Varying a nanobody against a bacterial DUF3658 domain-containing protein

Target, a DUF3658 domain-containing protein from bacteria: MLLLDDWDELSASPDEEETALAMSLGAAALDSIDATLLKHARHQWQKAARVVLDAVEAGGFPLSDETRVRVHVRRLIVLAESGALESKGNLRKPRSSEVRLSEHGVAT

Starting nanobody, numbered sequentially along the chain: EVQLVESGGGVVQPGGSLRLSCVASRILFDDNVMAWYRQTPGNQRDWLATIFGSGRTYYADSVKGRFTVSRDNAKNTVYLQMNSLRPEDTALYYCRDLVNNYWGQGTLVTVSS

This is the structural model for those sequences.
């Protein structure tokens, strides 16, 4: 499974491994991940997994780096809750949920 | 333990202004994405505004142009400047850490003549 198994979902809160990676990356790298996710989002609905995969590949990371993939999924969820993206379905299951750019995320 | 404490709520007349503060405990603030919500009785919390560590912001349409979110990382504080307040802005206002899913206790804003 490239992201998560069909029965597994991202935890509601970060676990120790995800938190450690996010802390080691720091705010600037997390901002870069956010920008890359937004760059691959569109105004039409698309699978959340597609956006994550495109962003991971654009960042030059192997898709087998599961912790880094989880950090990207976490950031996608944060973007959806922040108003930058709209979502439908459970984003903790990115293969069965969708996102799109929101009108809220156009202004800064 | 991480805590978020809102303050600055109160009673204000329509058309008035108010500045809310949210003080975060240490450490999580540098990497955190912070948001403001509000809640009226019997309703879900409504998202209002978000600020990223970089200073990037997003606003709900209902408050865009009237509310401004800002942050002072040296003080571990996020602000919500509320201008041109209307009676429908009366609510309990919460700050939230979107990354770690922590909520403050809320601060009450009443807009009434």
């Amino acid at each position: 499974m490239l992201l998560l198994d069909d029965w597994d979902e991202l935890s509601a809160s970060p676990d120790e491994e995800e938190t450690a990676l996010a802390m080691s990356l720091g705010a600037a790298a997390l901002d870069s991940i956010d920008a890359t996710l937004l760059k691959h989002a569109r105004h039409q609905w698309q699978k959340a997994a597609r956006v994550v995969l495109d962003a991971v590949e654009a960042g030059g990371f192997p898709l087998s780096d599961e912790t880094r993939v989880r950090v990207h999924v976490r950031r996608l969820i944060v973007l959806a809750e922040s108003g930058a993206l709209e979502s439908k379905g459970n984003l903790r299951k990115p293969r069965s949920s969708e996102v799109r750019l929101s009108e809220h995320g156009v202004a800064t | 333990e991480v805590q978020l404490v809102e303050s600055g709520g109160g009673v204000v007349q329509p058309g008035g202004s108010l500045r809310l503060s949210c003080v975060a405990s240490r450490i999580l603030f540098d990497d955190n994405v912070m948001a403001w919500y509000r809640q009226t009785p019997g309703n879900q919390r409504d998202w209002l505004a978000t600020i990223f560590g970089s200073g990037r912001t997003y606003y709900a349409d209902s408050v865009k142009g009237r509310f401004t979110v800002s942050r002072d990382n040296a003080k571990n504080t996020v602000y919500l400047q509320m201008n041109s307040l209307r009676p429908e802005d009366t609510a309990l206002y919460y700050c939230r850490d979107l990354v770690n899913n922590y909520w403050g206790q809320g601060t009450l804003v009443t807009v009434s003549s």

Every structure and binding outcome here is computed by a model, and none is measured in an assay.

Variant 1. Put simply, S54→N/Y59→W makes the binder stick to the target much more tightly in the prediction. Both swaps lie in CDR2. S54 only grazes the target's D31, whereas the longer N54 rests against it. Y59 skims the target's H104, and the larger W59 reaches G105 as well, still lightly. The binder's Y58 also gains contact with the target's G83. A snugger CDR2 may explain the gain, though neither swap can be credited alone. This variant becomes the incumbent, the best design so far, on which further swaps are made.

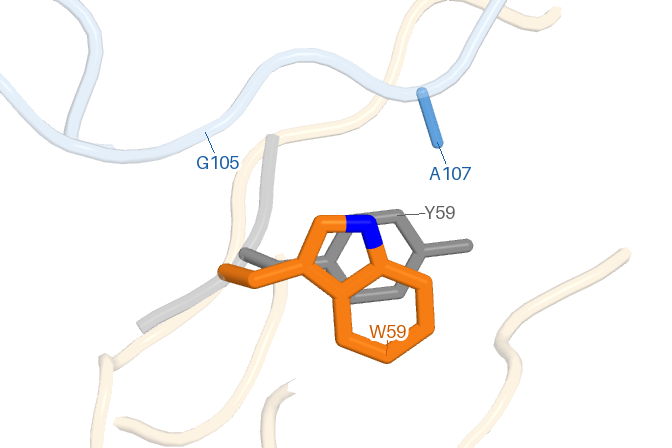
Y59→W beside target G105 and A107, with the old side chain in gray, the new one in orange and target residues in blue. Throughout, dashed lines are the polar contacts of just the one model drawn; the description keeps to bonds found in a majority of the models.

Variant 2. Under V33→I/Y58→I, predicted affinity drops sharply. In the incumbent, V33 of CDR1 sits against the target's V78, while Y58 of CDR2 spreads over the target's S82, G83, A84 and V106. The model cannot place the variant reliably, so its contacts are unknown. Isoleucine may crowd position 33 or fail to cover the surface that a flat ring covers at 58. Both swaps are dropped.

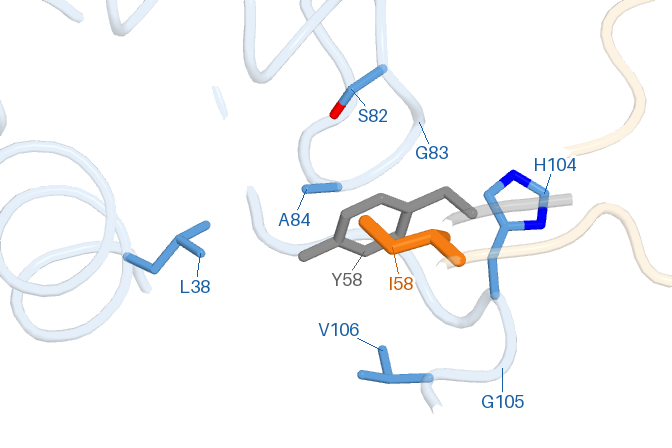
Y58→I with target S82, G83, A84 and V106.

Variant 3. Relative to the incumbent, F52→M/G55→A is predicted to bind worse. The F52 ring in CDR2 lies on the target's V78, L79 and S82, but methionine only brushes D34, R75, L79 and S82. Position 55 has no lasting contact either way. A flexible chain probably fills this largely hydrophobic patch less well than a ring, although losing glycine could also strain the loop. The incumbent stays.

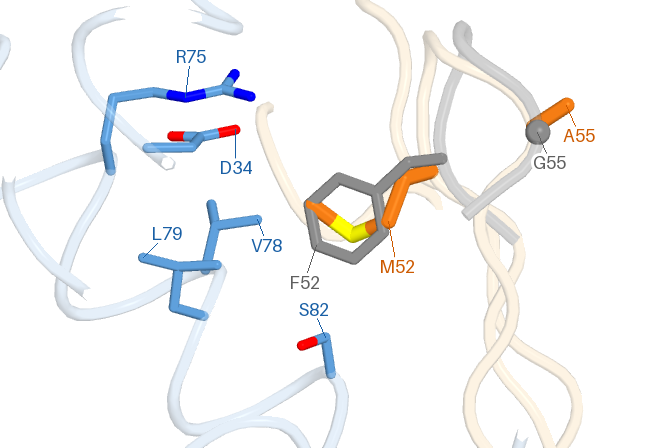
F52→M/G55→A with target D34, R75, V78, L79 and S82.

Variant 4. W59→Y/V99→T weakens modelled affinity. The restored tyrosine makes a backbone hydrogen bond with the target's H104, replacing tryptophan's light contacts. In CDR3, V99 skims the target's P14, R74, R75 and V78, while the similarly shaped but polar threonine skims only R75. The loss of these faint contacts may matter, but the two effects cannot be separated. Neither swap is kept.

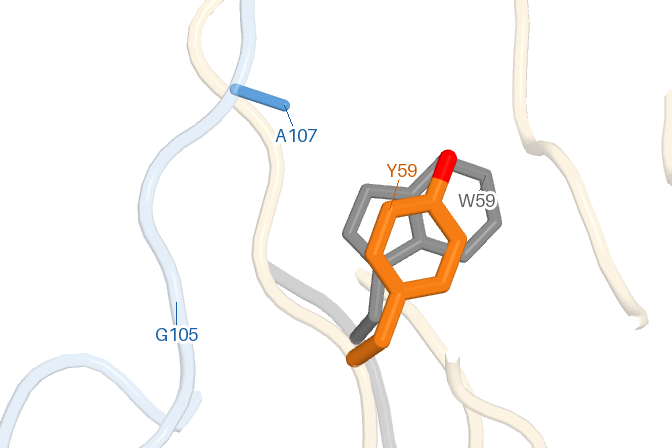
W59→Y beside target G105 and A107.

Variant 5. In plain terms, Y58→G/W59→Y is expected to make the binder hold the target far less tightly. No dependable bound structure emerges. Glycine removes the side chain that covers the target's S82, G83, A84 and V106, and it makes the backbone more flexible. Since designs with Y59 can still be placed on the target, position 58 is the stronger suspect. The incumbent stands.

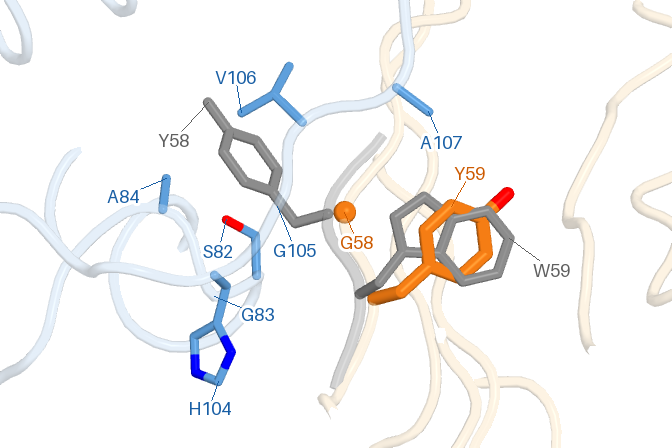
Y58→G/W59→Y laid onto the earlier design's pose, with target S82 to A84 and H104 to A107.

Variant 6. With T57→N/R96→P, computed affinity falls steeply, and the binder's position becomes uncertain. T57 in CDR2 has only glancing contact with the target's V106 and A107, but R96 in CDR3 forms a salt bridge with the target's E81. Proline removes that positive charge and restricts the backbone, making it the likelier cause, though it is not tested alone. The pair is discarded.

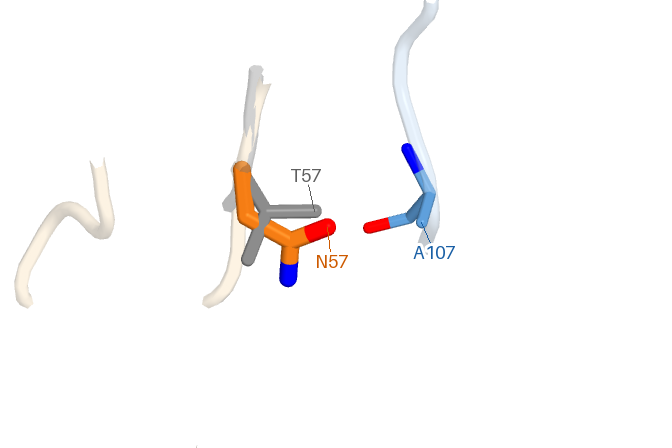
T57→N laid onto the earlier design's pose, beside target A107.

Variant 7. Compared with the incumbent, D30→S/N54→S is predicted to bind much worse. In CDR1, position 30 just grazes the target's A27 with either side chain. At 54, serine trades asparagine's close fit against the target's D31 for a hydrogen bond to it. These contacts do little to explain so large a loss, but they show that a new hydrogen bond need not mean a better design. The binder keeps D30 and N54.

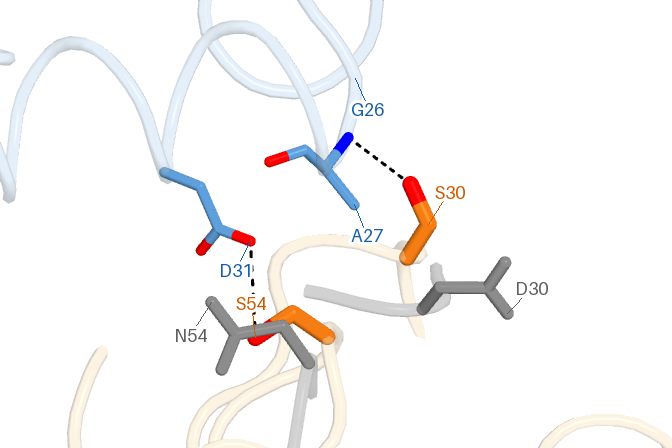
D30→S/N54→S with target G26, A27 and D31.

Variant 8. F29→L/R56→K greatly weakens predicted affinity and leaves no trustworthy model of the complex. F29 in CDR1 leans on the target's M23, a favorable pairing of an aromatic ring with methionine. R56 in CDR2 has no consistent target contact, and lysine preserves its charge. Losing the ring is therefore the more obvious explanation, though an unproven one. The incumbent is unchanged.

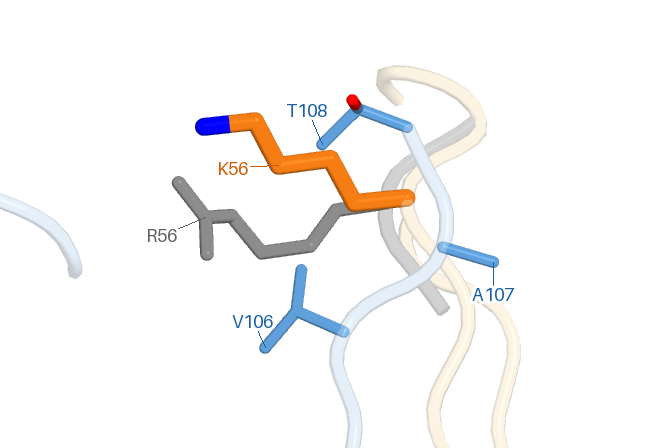
R56→K laid onto the earlier design's pose, near target V106, A107 and T108.

Variant 9. Simply put, T50→V/N54→Y gives the binder a far weaker predicted grip, with no settled placement on the target. T50 in CDR2 nestles against the target's S82 and hydrogen-bonds to its backbone. Valine has nearly the same shape but lacks the hydroxyl needed for that bond. Tyrosine at 54 also brings much more bulk next to the target's D31. Either could be responsible, and both are dropped.

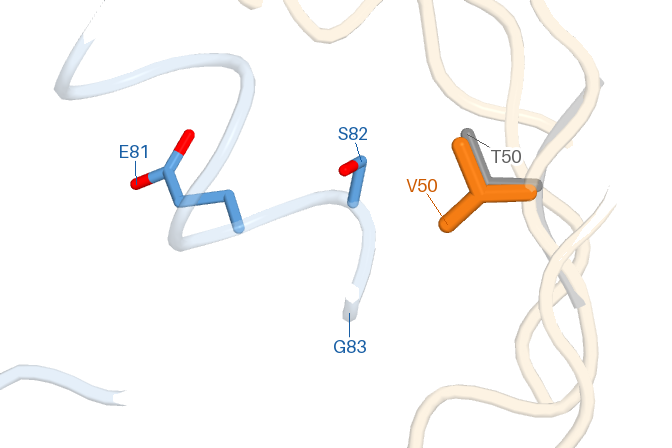
T50→V laid onto the earlier design's pose, with target E81, S82 and G83.

Variant 10. Under T50→E/N54→D, expected affinity goes down a long way. The model again finds no convincing arrangement. Glutamate replaces the small hydrogen-bonding T50 with a long acidic chain near the target's E81, and aspartate puts a negative charge where N54 meets the target's D31. Repulsion between like charges is plausible at both sites. The incumbent stays.

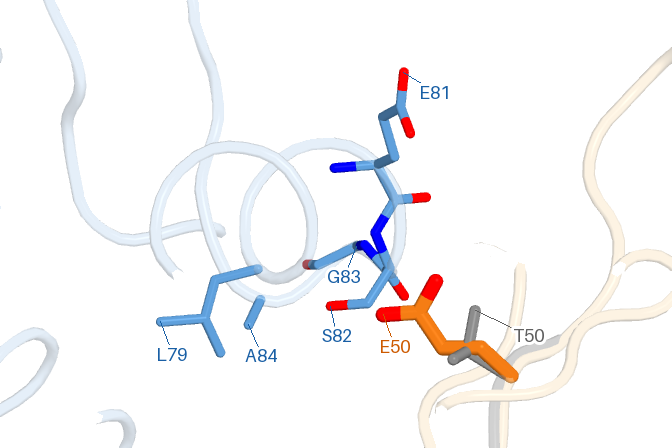
T50→E laid onto the earlier design's pose, with target L79 and E81 to A84.

Variant 11. Relative to the incumbent, D31→N/N100→F is predicted to bind better. The binder's residue 31, in CDR1, keeps its contacts with the target's A27 and L30, and as asparagine it adds a hydrogen bond to the target's own D31. A neutral donor thus replaces an acid near another acid. In CDR3, N100 makes no lasting contact, whereas F100 settles against the target's P14, as aromatic rings often do with proline. Either swap or both may help. This variant is the new incumbent, and it also carries N54 and W59.

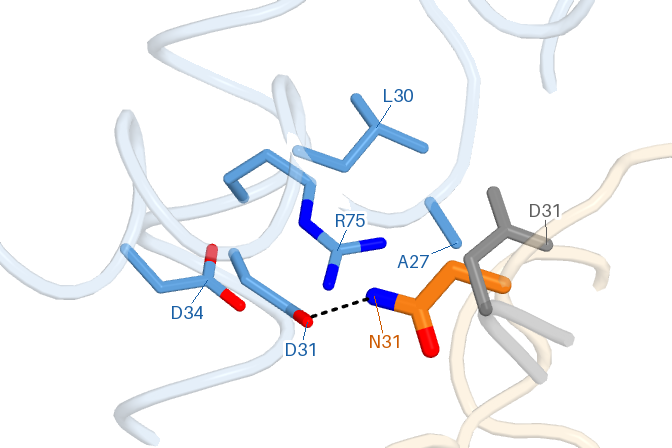
Binder D31→N with target A27, L30, D31, D34 and R75.

Variant 12. D30→S/N54→S, now tried on the new incumbent, weakens predicted affinity. Position 30 goes from brushing the target's G26 and A27 to brushing only A27, and S54 hardly reaches the target's D31, where N54 sits snugly. The backbone hydrogen bond that the incumbent's W59 makes with the target's G105 also disappears. The pair loses in both backgrounds, though by less here, perhaps partly because serine is too short at 54. It is not kept.

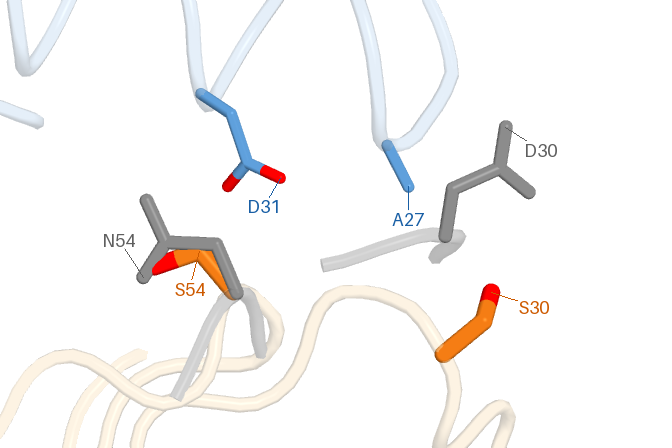
D30→S/N54→S with target A27 and D31, the old binder laid onto the new pose.

Variant 13. Put simply, R56→M/Y58→L makes the modelled binder stick much less tightly. Locally, the contacts look richer. Where R56 grazes the target's L38, methionine lies against V106. L58 keeps tyrosine's contacts with the target's G83, A84 and V106 and adds S82, and the binder's T57 gains a backbone hydrogen bond with the target's A107. Elsewhere, however, F52 loses the target's V78 and F100 loses P14. The binder may have shifted, but the contacts do not fully explain the size of the loss. The incumbent holds.

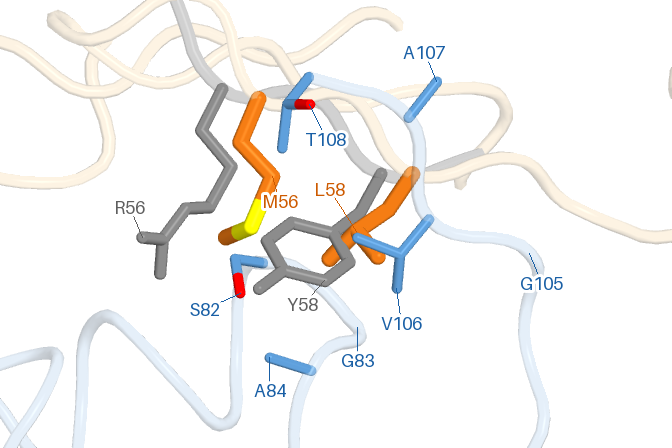
R56→M/Y58→L with target S82 to A84 and G105 to T108.

Variant 14. Under W59→Y/F100→S, predicted affinity holds about steady. Tyrosine gives up tryptophan's backbone hydrogen bond with the target's G105 and its contact with A107, and only skims H104 and G105. Serine leaves the target's P14, and F52 again loses the target's V78. These losses cost surprisingly little, which suggests that neither W59 nor F100 is essential in this background. With no gain, the incumbent keeps both.

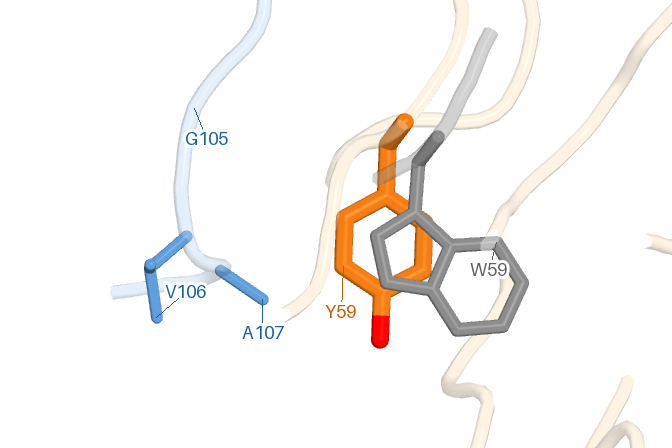
W59→Y with target G105, V106 and A107.

Variant 15. Against the incumbent, F52→L/N54→L is expected to bind far worse. L54 sits against the target's A27 and A28 as well as D31, but L52 merely grazes D34 and V78, abandoning the ring's seat on V78, L79 and S82. The neighbors rearrange too. T50 hydrogen-bonds to the target's S82 in a different way, losing its bond to the backbone, Y58 trades the target's G83 for S82, and W59 loses its bond to G105. As with methionine, the missing ring at 52 is a likely cause. Both swaps are dropped.

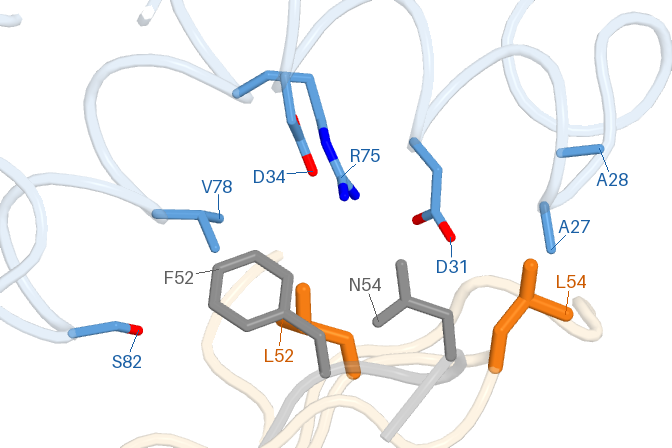
F52→L/N54→L with target A27, A28, D31, D34, R75, V78 and S82.

Variant 16. N31→D/N54→L leaves computed affinity roughly as it is. The binder's restored D31 still touches the target's A27 and L30 but loses the hydrogen bond to the target's D31. L54 rests on the target's A27 and D31, and the binder's R56 now forms salt bridges with the target's D31 and D34, which may offset the lost bond. Leucine can evidently be tolerated at 54, pointing further to F52→L as the trouble in variant 15. The incumbent remains.

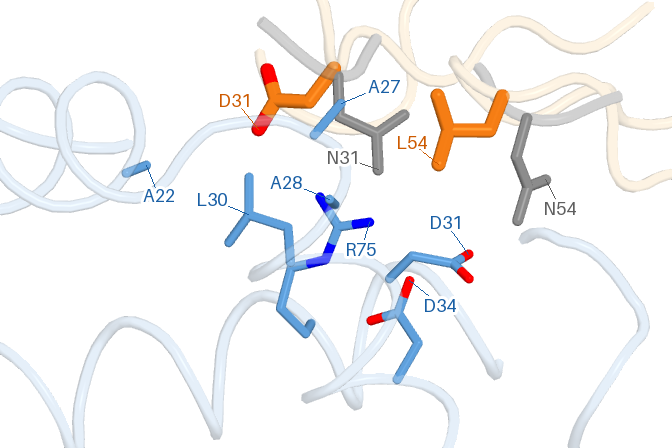
Binder N31→D/N54→L with target A27, L30, D31 and D34.

Variant 17. In short, F52→N/W59→V is predicted to loosen the binder's hold greatly. The model cannot dock this variant with any certainty. Asparagine offers a small polar group where F52 covers the target's V78, L79 and S82, and valine has far less surface than tryptophan to lay against the target's A107. The result fits a need for a ring at 52, although position 59 may contribute. Neither swap goes forward.

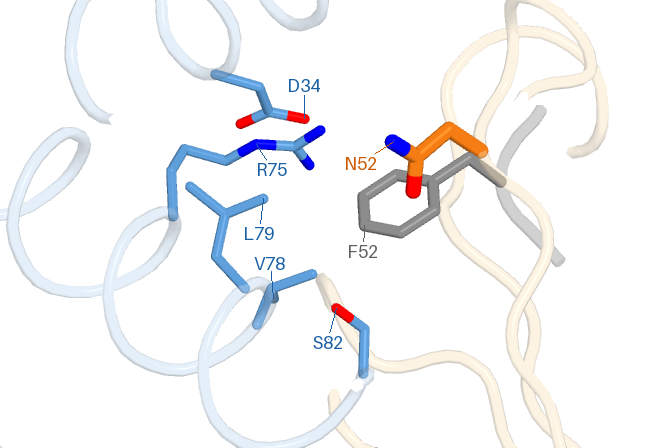
F52→N with target D34, R75, V78, L79 and S82.

Variant 18. Under D30→Y/Y58→L, modelled affinity goes down. Y30 makes firm contact with the target's A22, M23 and L30, where aspartate only brushes G26 and A27. L58 gains the target's S82 and keeps G83 and A84, but lets go of V106. F52 also loses the target's V78, and W59 loses its backbone bond with G105. Both variants containing L58 fare worse, so the cost probably lies there, and any benefit of Y30 remains unknown. The incumbent stays.

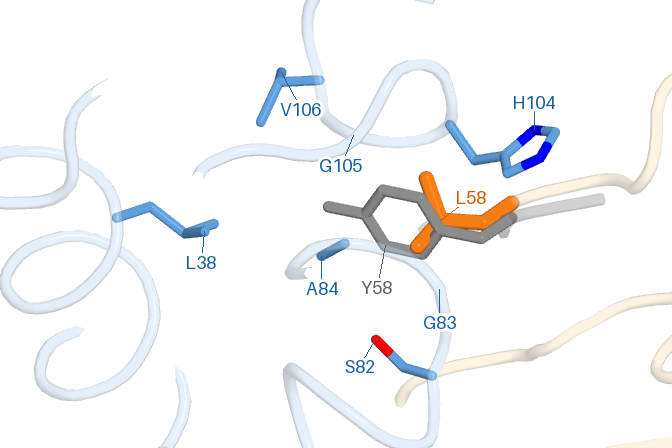
Y58→L with target S82 to A84 and H104 to V106.

Variant 19. Relative to the incumbent, V33→L/R96→F is predicted to bind much worse, and no reliable complex is found. Leucine adds bulk where V33 meets the target's V78, and phenylalanine cannot replace the salt bridge between R96 and the target's E81. This echoes variants 2 and 6, though neither position is ever changed alone. The swaps are discarded.

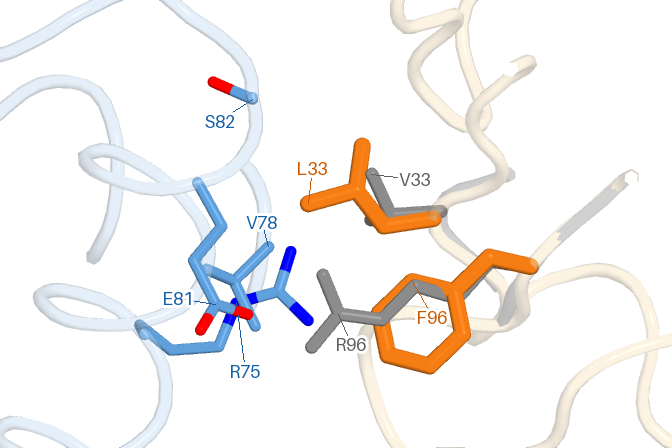
V33→L/R96→F laid onto the earlier design's pose, with target R75, V78, E81 and S82.

The best design overall is variant 11, which carries D31→N/S54→N/Y59→W/N100→F. It is predicted to bind far better than the starting nanobody, and its interface is modelled with confidence.

Final sequence: EVQLVESGGGVVQPGGSLRLSCVASRILFDNNVMAWYRQTPGNQRDWLATIFGNGRTYWADSVKGRFTVSRDNAKNTVYLQMNSLRPEDTALYYCRDLVFNYWGQGTLVTVSS

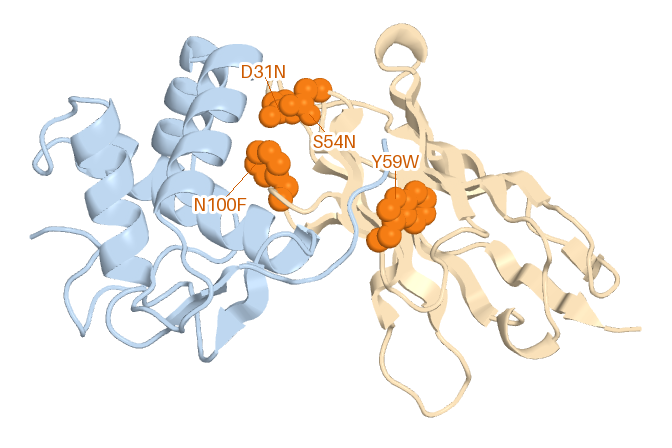
The whole final complex, with the target in pale blue, the binder in pale orange and the side chains that differ from the start as orange spheres.

The predictions favor a binder that preserves its hold on the target's helical stretch from V78 to S82 and the loop just after it. On the binder, that means a compact hydrophobic V33 against V78, a T50 hydroxyl for the S82 backbone, an aromatic F52 over V78, L79 and S82, a positive R96 opposite E81, and the broad Y58 ring across G83, A84 and V106. The binder's framework W47 and CDR3 L98 also contact this region but are never varied. Because swaps always come in pairs, each preference is an inference.

Around the target's acidic D31, the predictions favor neutral side chains with enough reach, such as the binder's N31 and N54, though leucine at 54 with aspartate at 31 does about as well. At the edges, the binder's F29 on the target's M23 seems worth keeping, while W59 at the target's G105 and A107 and F100 on its P14 appear more replaceable.

The models argue against non-aromatic residues at binder positions 52 and 58, extra bulk at 33, losing the hydroxyl at 50 or the charge at 96, placing acids at both 50 and 54, and putting serine at both 30 and 54. New contacts at a swapped position are no guarantee of better predicted binding, especially when the rest of the interface loosens to make room for them.